Editing a minibinder against an RNA ribose methyltransferase domain

The binder covers a surface of helices and loops where hydrophobic side chains lie among several arginines. This surface belongs to the target, an RNA 2-O ribose methyltransferase substrate binding domain-containing protein from Chloroflexota.

Target sequence: MTMITSLANPRVKAARALHRRRMREREGKILLEGARLVHDAFQAGVAFEALFYTSDQAAHIPEALRSCAWLVSEEVMQALSDTVTPQGIVAVAERPQLAWPTSATLLLIADNVRDPGNLGTLLRAAAGAGVEGVLLPKGTVDVWSPKVLRAGMGAHFRLPVRAGLTWEEIAQAVNGLTVYVADARGAVRYFDVDWTAPTVLIVGGETEGIGEAARALAHTAVAIPLAREVESLNAAMAGTVILFEARRQRLMRST

Starting binder sequence: SIEEEIKELEDIVKGYKKYKKGLENMIKHYPPGDSIADLLEKVIKLLEKFIEALEKEIEELKKKL

Structure prediction before any mutation:
Amino acid sequence: MTMITSLANPRVKAARALHRRRMREREGKILLEGARLVHDAFQAGVAFEALFYTSDQAAHIPEALRSCAWLVSEEVMQALSDTVTPQGIVAVAERPQLAWPTSATLLLIADNVRDPGNLGTLLRAAAGAGVEGVLLPKGTVDVWSPKVLRAGMGAHFRLPVRAGLTWEEIAQAVNGLTVYVADARGAVRYFDVDWTAPTVLIVGGETEGIGEAARALAHTAVAIPLAREVESLNAAMAGTVILFEARRQRLMRST
Amino acid sequence: SIEEEIKELEDIVKGYKKYKKGLENMIKHYPPGDSIADLLEKVIKLLEKFIEALEKEIEELKKKL
């Protein structure tokens, strides 16, 4: 196998361009870094265009993907990766297009979430808790960025997400569902809510919290009650705690 | 009153203990090393901290009776 050693290689240049959001959106493509994420995407049936690897990662390449796999030098891999210590595999794939549910009963809205780690954690929690779709207004961190994809640990391949939405579009999508917002000062304890009914949870980012439009959409604010000495939770963990209570209630209903 | 505060805190602890038990049962359905199981373990550890802190607050209030 001839190693690609030049940043001028057309396949390398095309992949590097996908670090820019505009290019990912135009091409409908994503960048996946790391053997585990590539494996999860492959198992989910994601369509791959190219895979770049350093020699130490050759054993991690799915057999079906070897025909589009390119051995690259460490210098080329460093340029393809957006991490300080590259994992040695970067793949170009088509962005997943999962069907939106026709009769959703549990949805998540993430408002003003700007940290890729927090959004990734929320997506993992949503997928694990049986959330049927996620709605992201404009201003949320790019859900399809390489960083959010890594933090989501495969959730993007199982969970429908609509991003870049106006609040009018969000209001239409959640019509008929009861909308709760997570707020440390909410008067209702989150575990006193009936999460088995058709519901939506809104979580806000740490810095800006819930915006005016999100608060106007919400029917009720819910809180995670804490002892006086305990610091508040970040939005990702607050969302996680609440979503798994919803899951707990729904599992007890079905048994 | 102090008695009312204690009762409210005890009710919250009861809610968290019920929730924690539900998560402990839920986690049994995931393979070892699963990313959702890891997240559930983090939540269980958080609930343990919440319960401990609330129980300490209850004990301090009971000393004032």
């Amino acid at each position: 196998m001839t190693m690609i050693t030049s940043l001028a290689n057309p396949r390398v240049k095309a992949a590097r361009a996908l670090h820019r959001r505009r290019m990912r959106e135009r091409e409908g493509k994503i960048l996946l870094e790391g053997a585990r994420l590539v494996h999860d995407a492959f198992q989910a049936g994601v369509a791959f265009e190219a895979l770049f690897y350093t020699s130490d990662q050759a054993a991690h390449i799915p057999e079906a993907l070897r025909s589009c796999a390119w051995l690259v030098s460490e210098e080329v891999m460093q340029a393809l990766s957006d991490t300080v210590t590259p994992q040695g595999i970067v793949a170009v794939a088509e962005r997943p297009q999962l069907a939106w549910p026709t009769s959703a009963t549990l949805l998540l809205i993430a408002d003003n979430v700007r940290d890729p780690g927090n959004l990734g954690t929320l997506l993992r929690a949503a997928a694990g808790a049986g959330v049927e779709g996620v709605l992201l207004p404009k201003g949320t961190v790019d859900v399809w960025s390489p960083k959010v994809l890594r933090a989501g640990m495969g959730a993007h391949f199982r969970l429908p997400v609509r991003a870049g939405l106006t609040w009018e579009e969000i209001a239409q999508a959640v019509n008929g569902l009861t909308v709760y917002v997570a707020d440390a000062r909410g008067a209702v304890r989150y575990f006193d809510v009936d999460w088995t009914a058709p519901t939506v949870l809104i979580v806000g980012g740490e810095t800006e919290g819930i915006g005016e439009a999100a608060r106007a959409l919400a029917h009720t604010a819910v809180a995670i009650p804490l002892a006086r000495e305990v610091e508040s939770l970040n939005a990702a963990m607050a969302g996680t705690v609440i979503l798994f209570e919803a899951r707990r209630q729904r599992l007890m209903r079905s048994t | 009153s102090i008695e009312e505060e204690i009762k409210e805190l005890e009710d919250i602890v009861k809610g968290y203990k019920k929730y924690k038990k539900g998560l402990e049962n839920m986690i049994k359905h995931y393979p070892p090393g699963d990313s959702i199981a890891d997240l559930l373990e983090k939540v269980i550890k958080l609930l343990e901290k919440f319960i401990e802190a609330l129980e300490k607050e209850i004990e301090e209030l009971k000393k004032k009776l």

The binder has 65 residues and meets the target with two helices. All structures and binding changes here are computed predictions, not measurements. Each round is compared with the baseline, the best design so far, and its edits are kept only if they improve on it.

Problem 1. Is L46K likely to make the binder stickier toward the target?

Solution. No, predicted binding is unchanged. On binder helix 2, Leu46 rests against target Leu233, whereas lysine lies against target Met237. The new contact may offset the lost one.

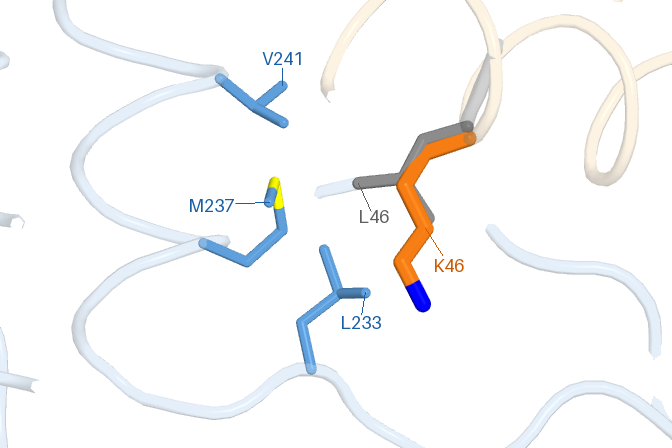
L46K, with the old side chain in gray, the new one in orange, and target Leu233, Met237 and Val241 in blue. Each close-up shows one of several predicted models, with close polar atoms joined by dashes; the discussion ignores those that don't recur across predictions.

Problem 2. Is binding up, down or flat after E57Q?

Solution. Flat, as modelled. Glutamine on helix 2 gives up the salt bridge to target Arg228 but still touches that residue and hydrogen-bonds to its backbone. The charge seems dispensable.

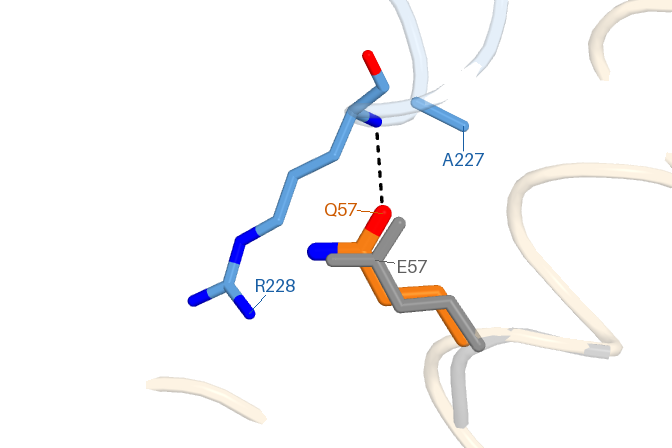
E57Q beside target Ala227 and Arg228.

Problem 3. Which binds more strongly, L40S or the baseline?

Solution. The baseline is predicted to be far stronger. Serine on helix 2 still reaches target Phe244, but probably covers the ring less well than leucine. Binder Met26, Ile36 and Phe50 also lose contacts.

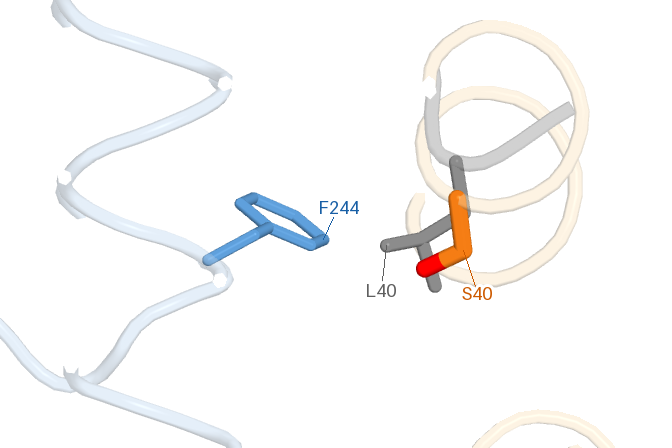
L40S beside target Phe244.

Problem 4. Does the variant with K18L and L23V outperform the baseline?

Solution. No, they are predicted to perform alike. On helix 1, Leu18 replaces a positive charge near target Arg248 with a packing contact, while Val23 loses leucine's faint touch on target Phe244. The effects may be small or may cancel.

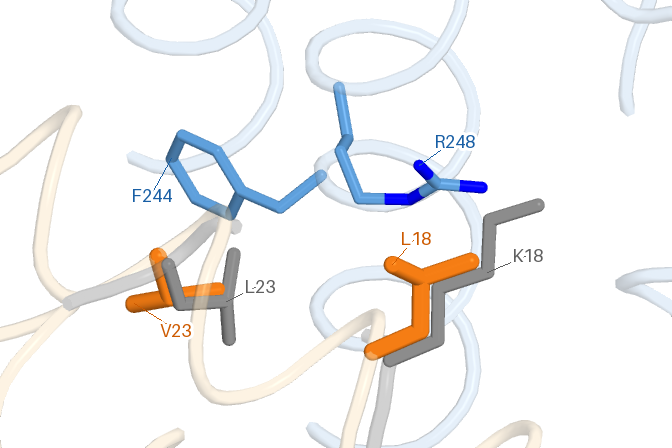
K18L and L23V near target Phe244 and Arg248.

Problem 5. Do D11H and L23F weaken or strengthen binding?

Solution. They greatly weaken predicted binding. His11 on helix 1 loses the salt bridge to target Arg189. Phe23 presses against target Phe244 and Glu245, while binder Tyr19 trades target Tyr190 and Val241 for Phe191 and Arg248. The added ring may crowd its neighbour, though neither edit is tested alone.

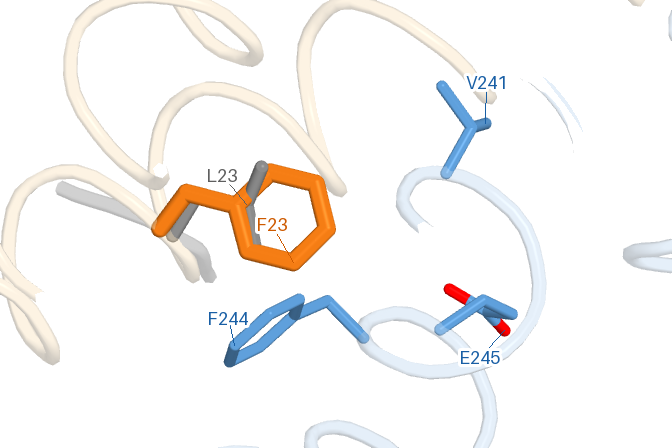
L23F with target Val241, Phe244 and Glu245.

Problem 6. Do S35Y and L54I favour binding or disfavour it?

Solution. They disfavour it in the prediction. On helix 2, Ser35 touches target Met153 and hydrogen-bonds through its backbone to target Arg124. Tyrosine loses that bond and only grazes target Arg36 and Met153. Ile54 keeps leucine's contact with target Ala227, so position 35 looks the likelier cause, but either edit could contribute.

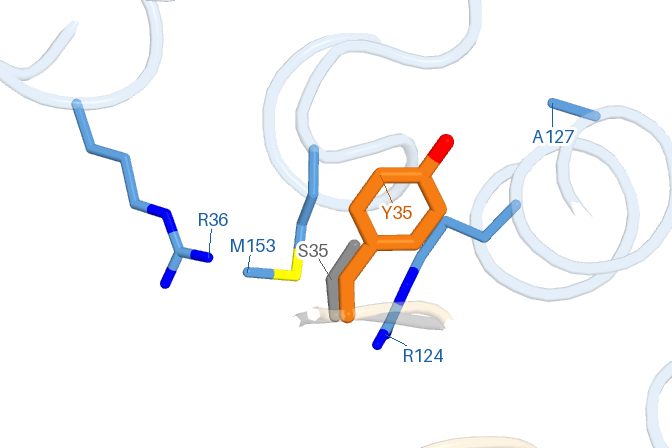
S35Y among target Arg36, Arg124 and Met153.

Problem 7. Are Y16L and L23K likely to make the binder stickier?

Solution. No, it is predicted to be far less sticky. Tyr16 on helix 1 normally sits against target Tyr190, Phe191 and Pro225 and hydrogen-bonds to the proline's backbone. Leucine lacks its ring and hydroxyl, and Lys23 would bring a charge near target Phe244. The variant cannot be placed reliably on the target, so both explanations are tentative.

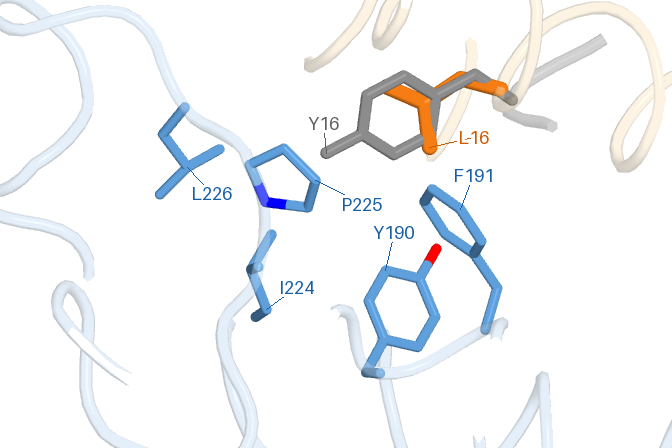
Y16L with target Tyr190, Phe191 and Pro225.

Problem 8. Is binding up, down or flat after G22K and L23Y?

Solution. Sharply down, as computed. Both helix 1 positions gain contact: Lys22 meets target Arg248, and Tyr23 meets target Phe244 and hydrogen-bonds to the backbone of Glu245. However, binder Asp11, Tyr16 and Tyr19 lose interactions with target Arg189, Pro225 and Tyr190, respectively. The extra bulk may displace the helix.

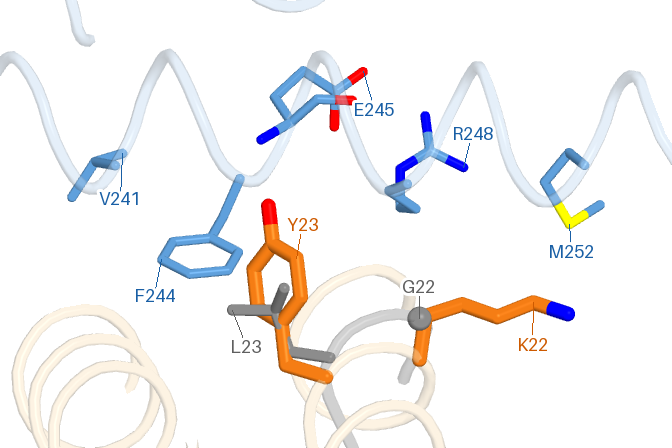
G22K and L23Y near target Phe244, Glu245 and Arg248.

Problem 9. Which binds more strongly, F50W with L54F or the baseline?

Solution. The variant appears stronger in the prediction. On helix 2, Trp50 keeps target Leu226, Val230 and Leu233 and adds Ile224 and Val241. Phe54 extends from target Ala227 to Pro225 and Leu226. The larger side chains seem to fill this hydrophobic patch better, though their contributions cannot be separated. Both edits enter the baseline.

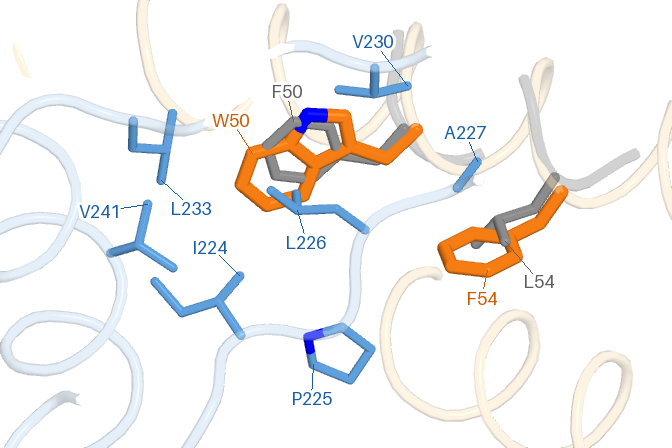
F50W and L54F with target Ile224, Pro225, Leu226, Ala227 and Val241.

Problem 10. Does Y19I outperform the baseline?

Solution. Yes, it is predicted to bind better. Ile19 on helix 1 keeps target Tyr190 and Glu245 and gains Phe191, giving up tyrosine's packing against Val241 and Phe244 and its hydrogen bonds to the target backbone. Binder Leu23 now settles against target Phe244. The helix may sit more snugly, though the contacts do not fully explain the gain. Y19I joins the baseline.

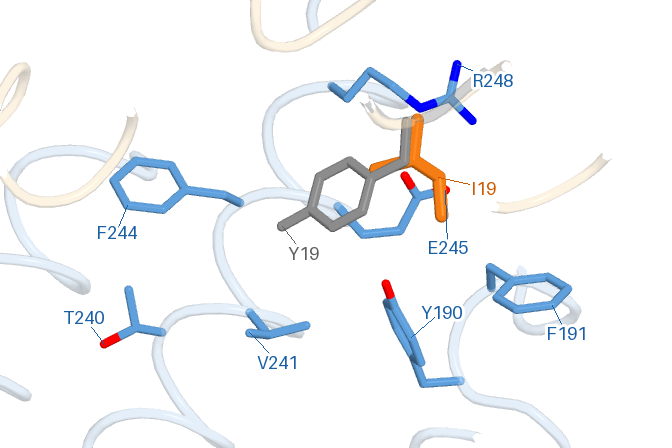
Y19I among target Tyr190, Phe191, Phe244 and Glu245.

Problem 11. Do E8Y and I19H weaken or strengthen binding?

Solution. Neither; predicted binding is steady. His19 loses target Phe191 but gains Val241, Phe244 and hydrogen bonds to Tyr190 and the Glu245 backbone. Position 8 on helix 1 still only brushes target Arg189, and binder Asp11 loses its salt bridge. Gains and losses may balance.

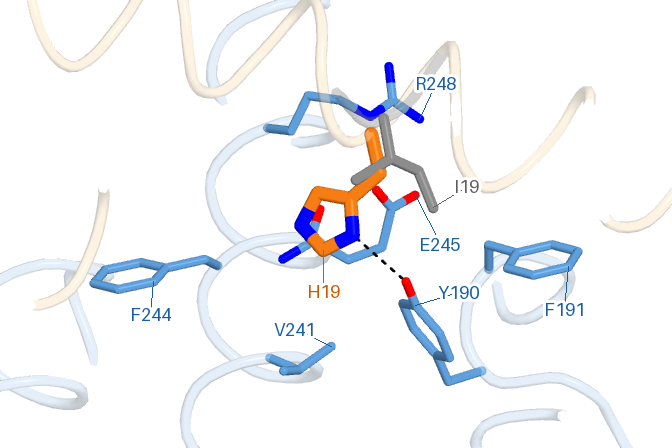
I19H with target Tyr190, Val241, Phe244 and Glu245.

Problem 12. Do Y16Q and S35L favour binding or disfavour it?

Solution. They strongly disfavour predicted binding. Gln16 scarcely reaches target Phe191 and Pro225, losing tyrosine's packing and hydrogen bond. Leu35 retains serine's interactions and adds packing against target Arg124. This points to the loss of Tyr16, without isolating it.

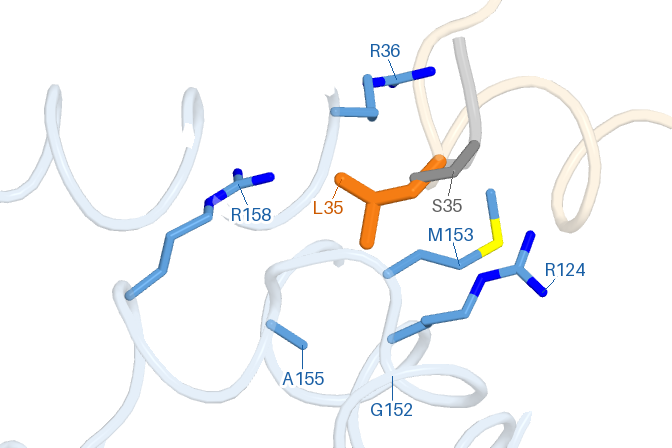
S35L near target Arg124 and Met153.

Problem 13. Is L23S likely to make the binder stickier?

Solution. No, binding is expected to stay about the same. Serine lets go of target Phe244, but binder Met26 picks up contact with that ring, perhaps compensating.

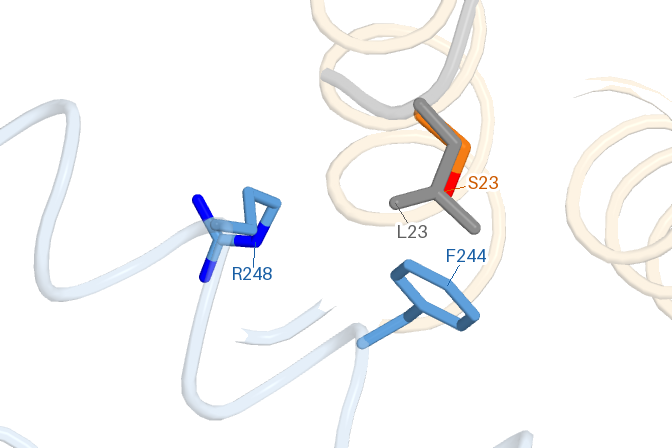
L23S near target Phe244 and Arg248.

Problem 14. Is binding up, down or flat after K18R?

Solution. Flat, in the prediction. Like lysine, arginine lies against target Arg248 and holds a positive charge close to it, so the local chemistry changes little.

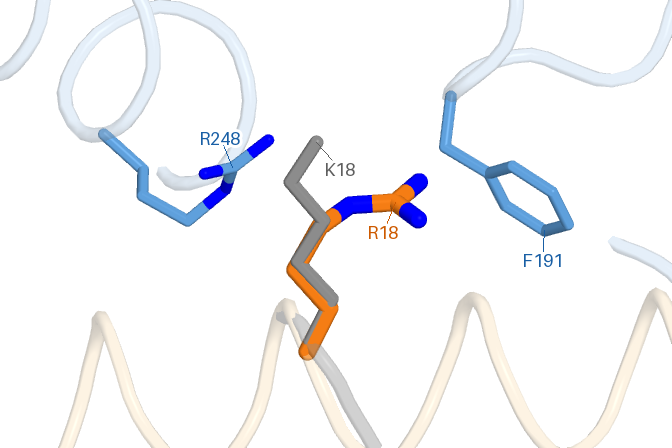
K18R with target Phe191 and Arg248.

Problem 15. Which binds more strongly, E8P or the baseline?

Solution. Neither; they look equivalent as modelled. Both residues only skim target Arg189. Proline can disturb a helix, and binder Asp11 does lose its salt bridge, but this edge of the interface seems forgiving.

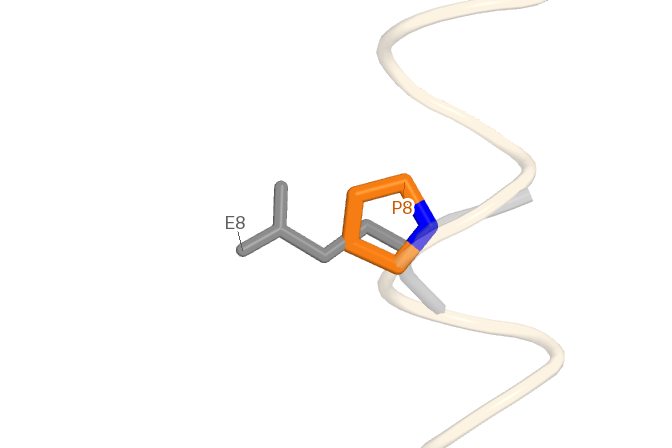
E8P, with no target residue close enough to draw.

Problem 16. Does the variant with D11S and K18I outperform the baseline?

Solution. No, their predicted binding is alike. Ser11 replaces the salt bridge to target Arg189 with a hydrogen bond. Ile18 removes the like charge beside target Arg248 along with most of the packing there, possibly an even trade.

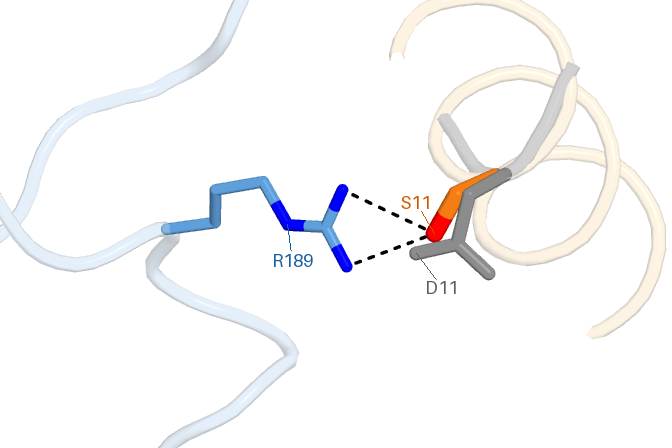
D11S beside target Arg189.

Problem 17. Do L39E and L46F weaken or strengthen binding?

Solution. They severely weaken modelled binding. Glu39 on helix 2 forms a salt bridge with target Arg124 but loses leucine's contacts with target Ala125 and Phe244, and binder Ser35 loses its hydrogen bond. Phe46 keeps target Leu233 and adds Met237. Putting a charge in a hydrophobic site is the likelier cause, although Phe46 could share the blame.

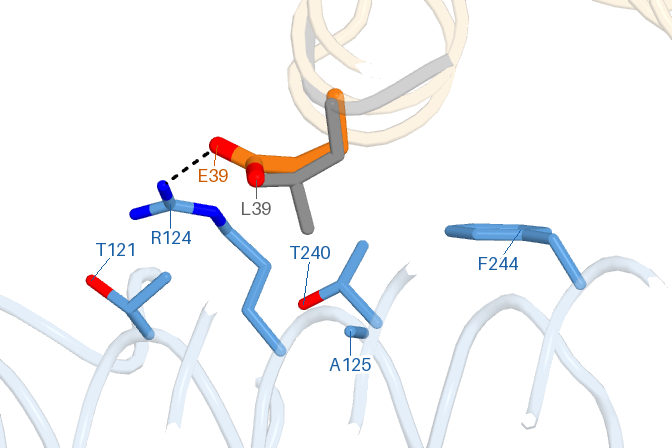
L39E among target Arg124, Ala125 and Phe244.

Problem 18. Does E8Y favour binding or disfavour it?

Solution. Neither, the prediction suggests. Tyrosine, like glutamate, makes only glancing contact with target Arg189, so its ring apparently has little to grip.

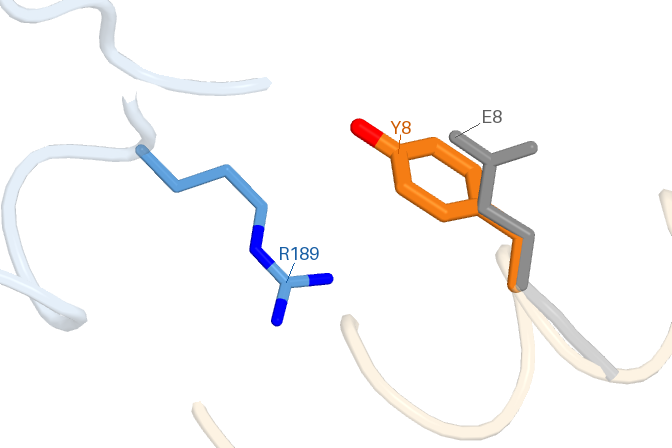
E8Y near target Arg189.

The best design overall comes from round 10 and carries Y19I, F50W and L54F. It is predicted to bind far better than the starting binder, and its interface is modelled with confidence.

Final binder sequence: SIEEEIKELEDIVKGYKKIKKGLENMIKHYPPGDSIADLLEKVIKLLEKWIEAFEKEIEELKKKL

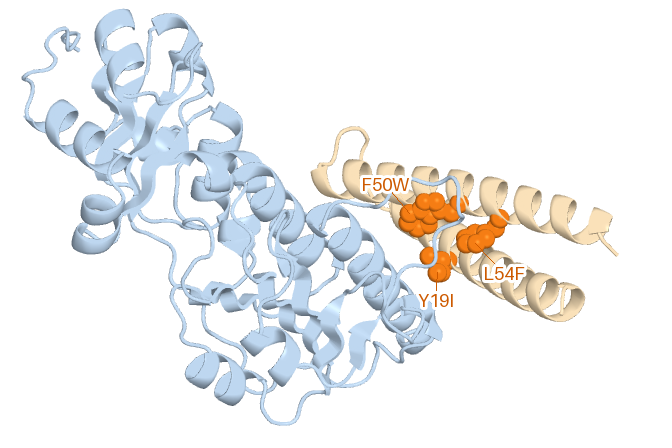
The final complex, with the target in pale blue, the binder in pale orange and the side chains changed by Y19I, F50W and L54F as orange spheres.

On binder helix 2, the predictions favour large aromatic side chains, Trp50 and Phe54 together, over the hydrophobic patch around target Leu226. They also favour leucine at binder position 40, and probably 39, against target Phe244, with the backbone of binder Ser35 bonded to target Arg124. On helix 1, Tyr16 appears to anchor the binder at target Tyr190, Phe191 and Pro225, although that evidence comes from paired edits. At position 19, isoleucine does better than tyrosine, and histidine, tested alongside E8Y, keeps pace with isoleucine.

Binder positions 8, 11, 18 and 57 accept some substitutions without predicted gain, as does 46 with lysine, and the salt bridges to target Arg189 and Arg228 look optional. Binder position 23 tolerates valine or serine, but every paired edit placing an aromatic ring or lysine there fares much worse. The predictions favour avoiding those bulky or charged replacements, keeping Tyr16, and leaving positions 39 and 40 hydrophobic, even when a polar residue offers a new salt bridge.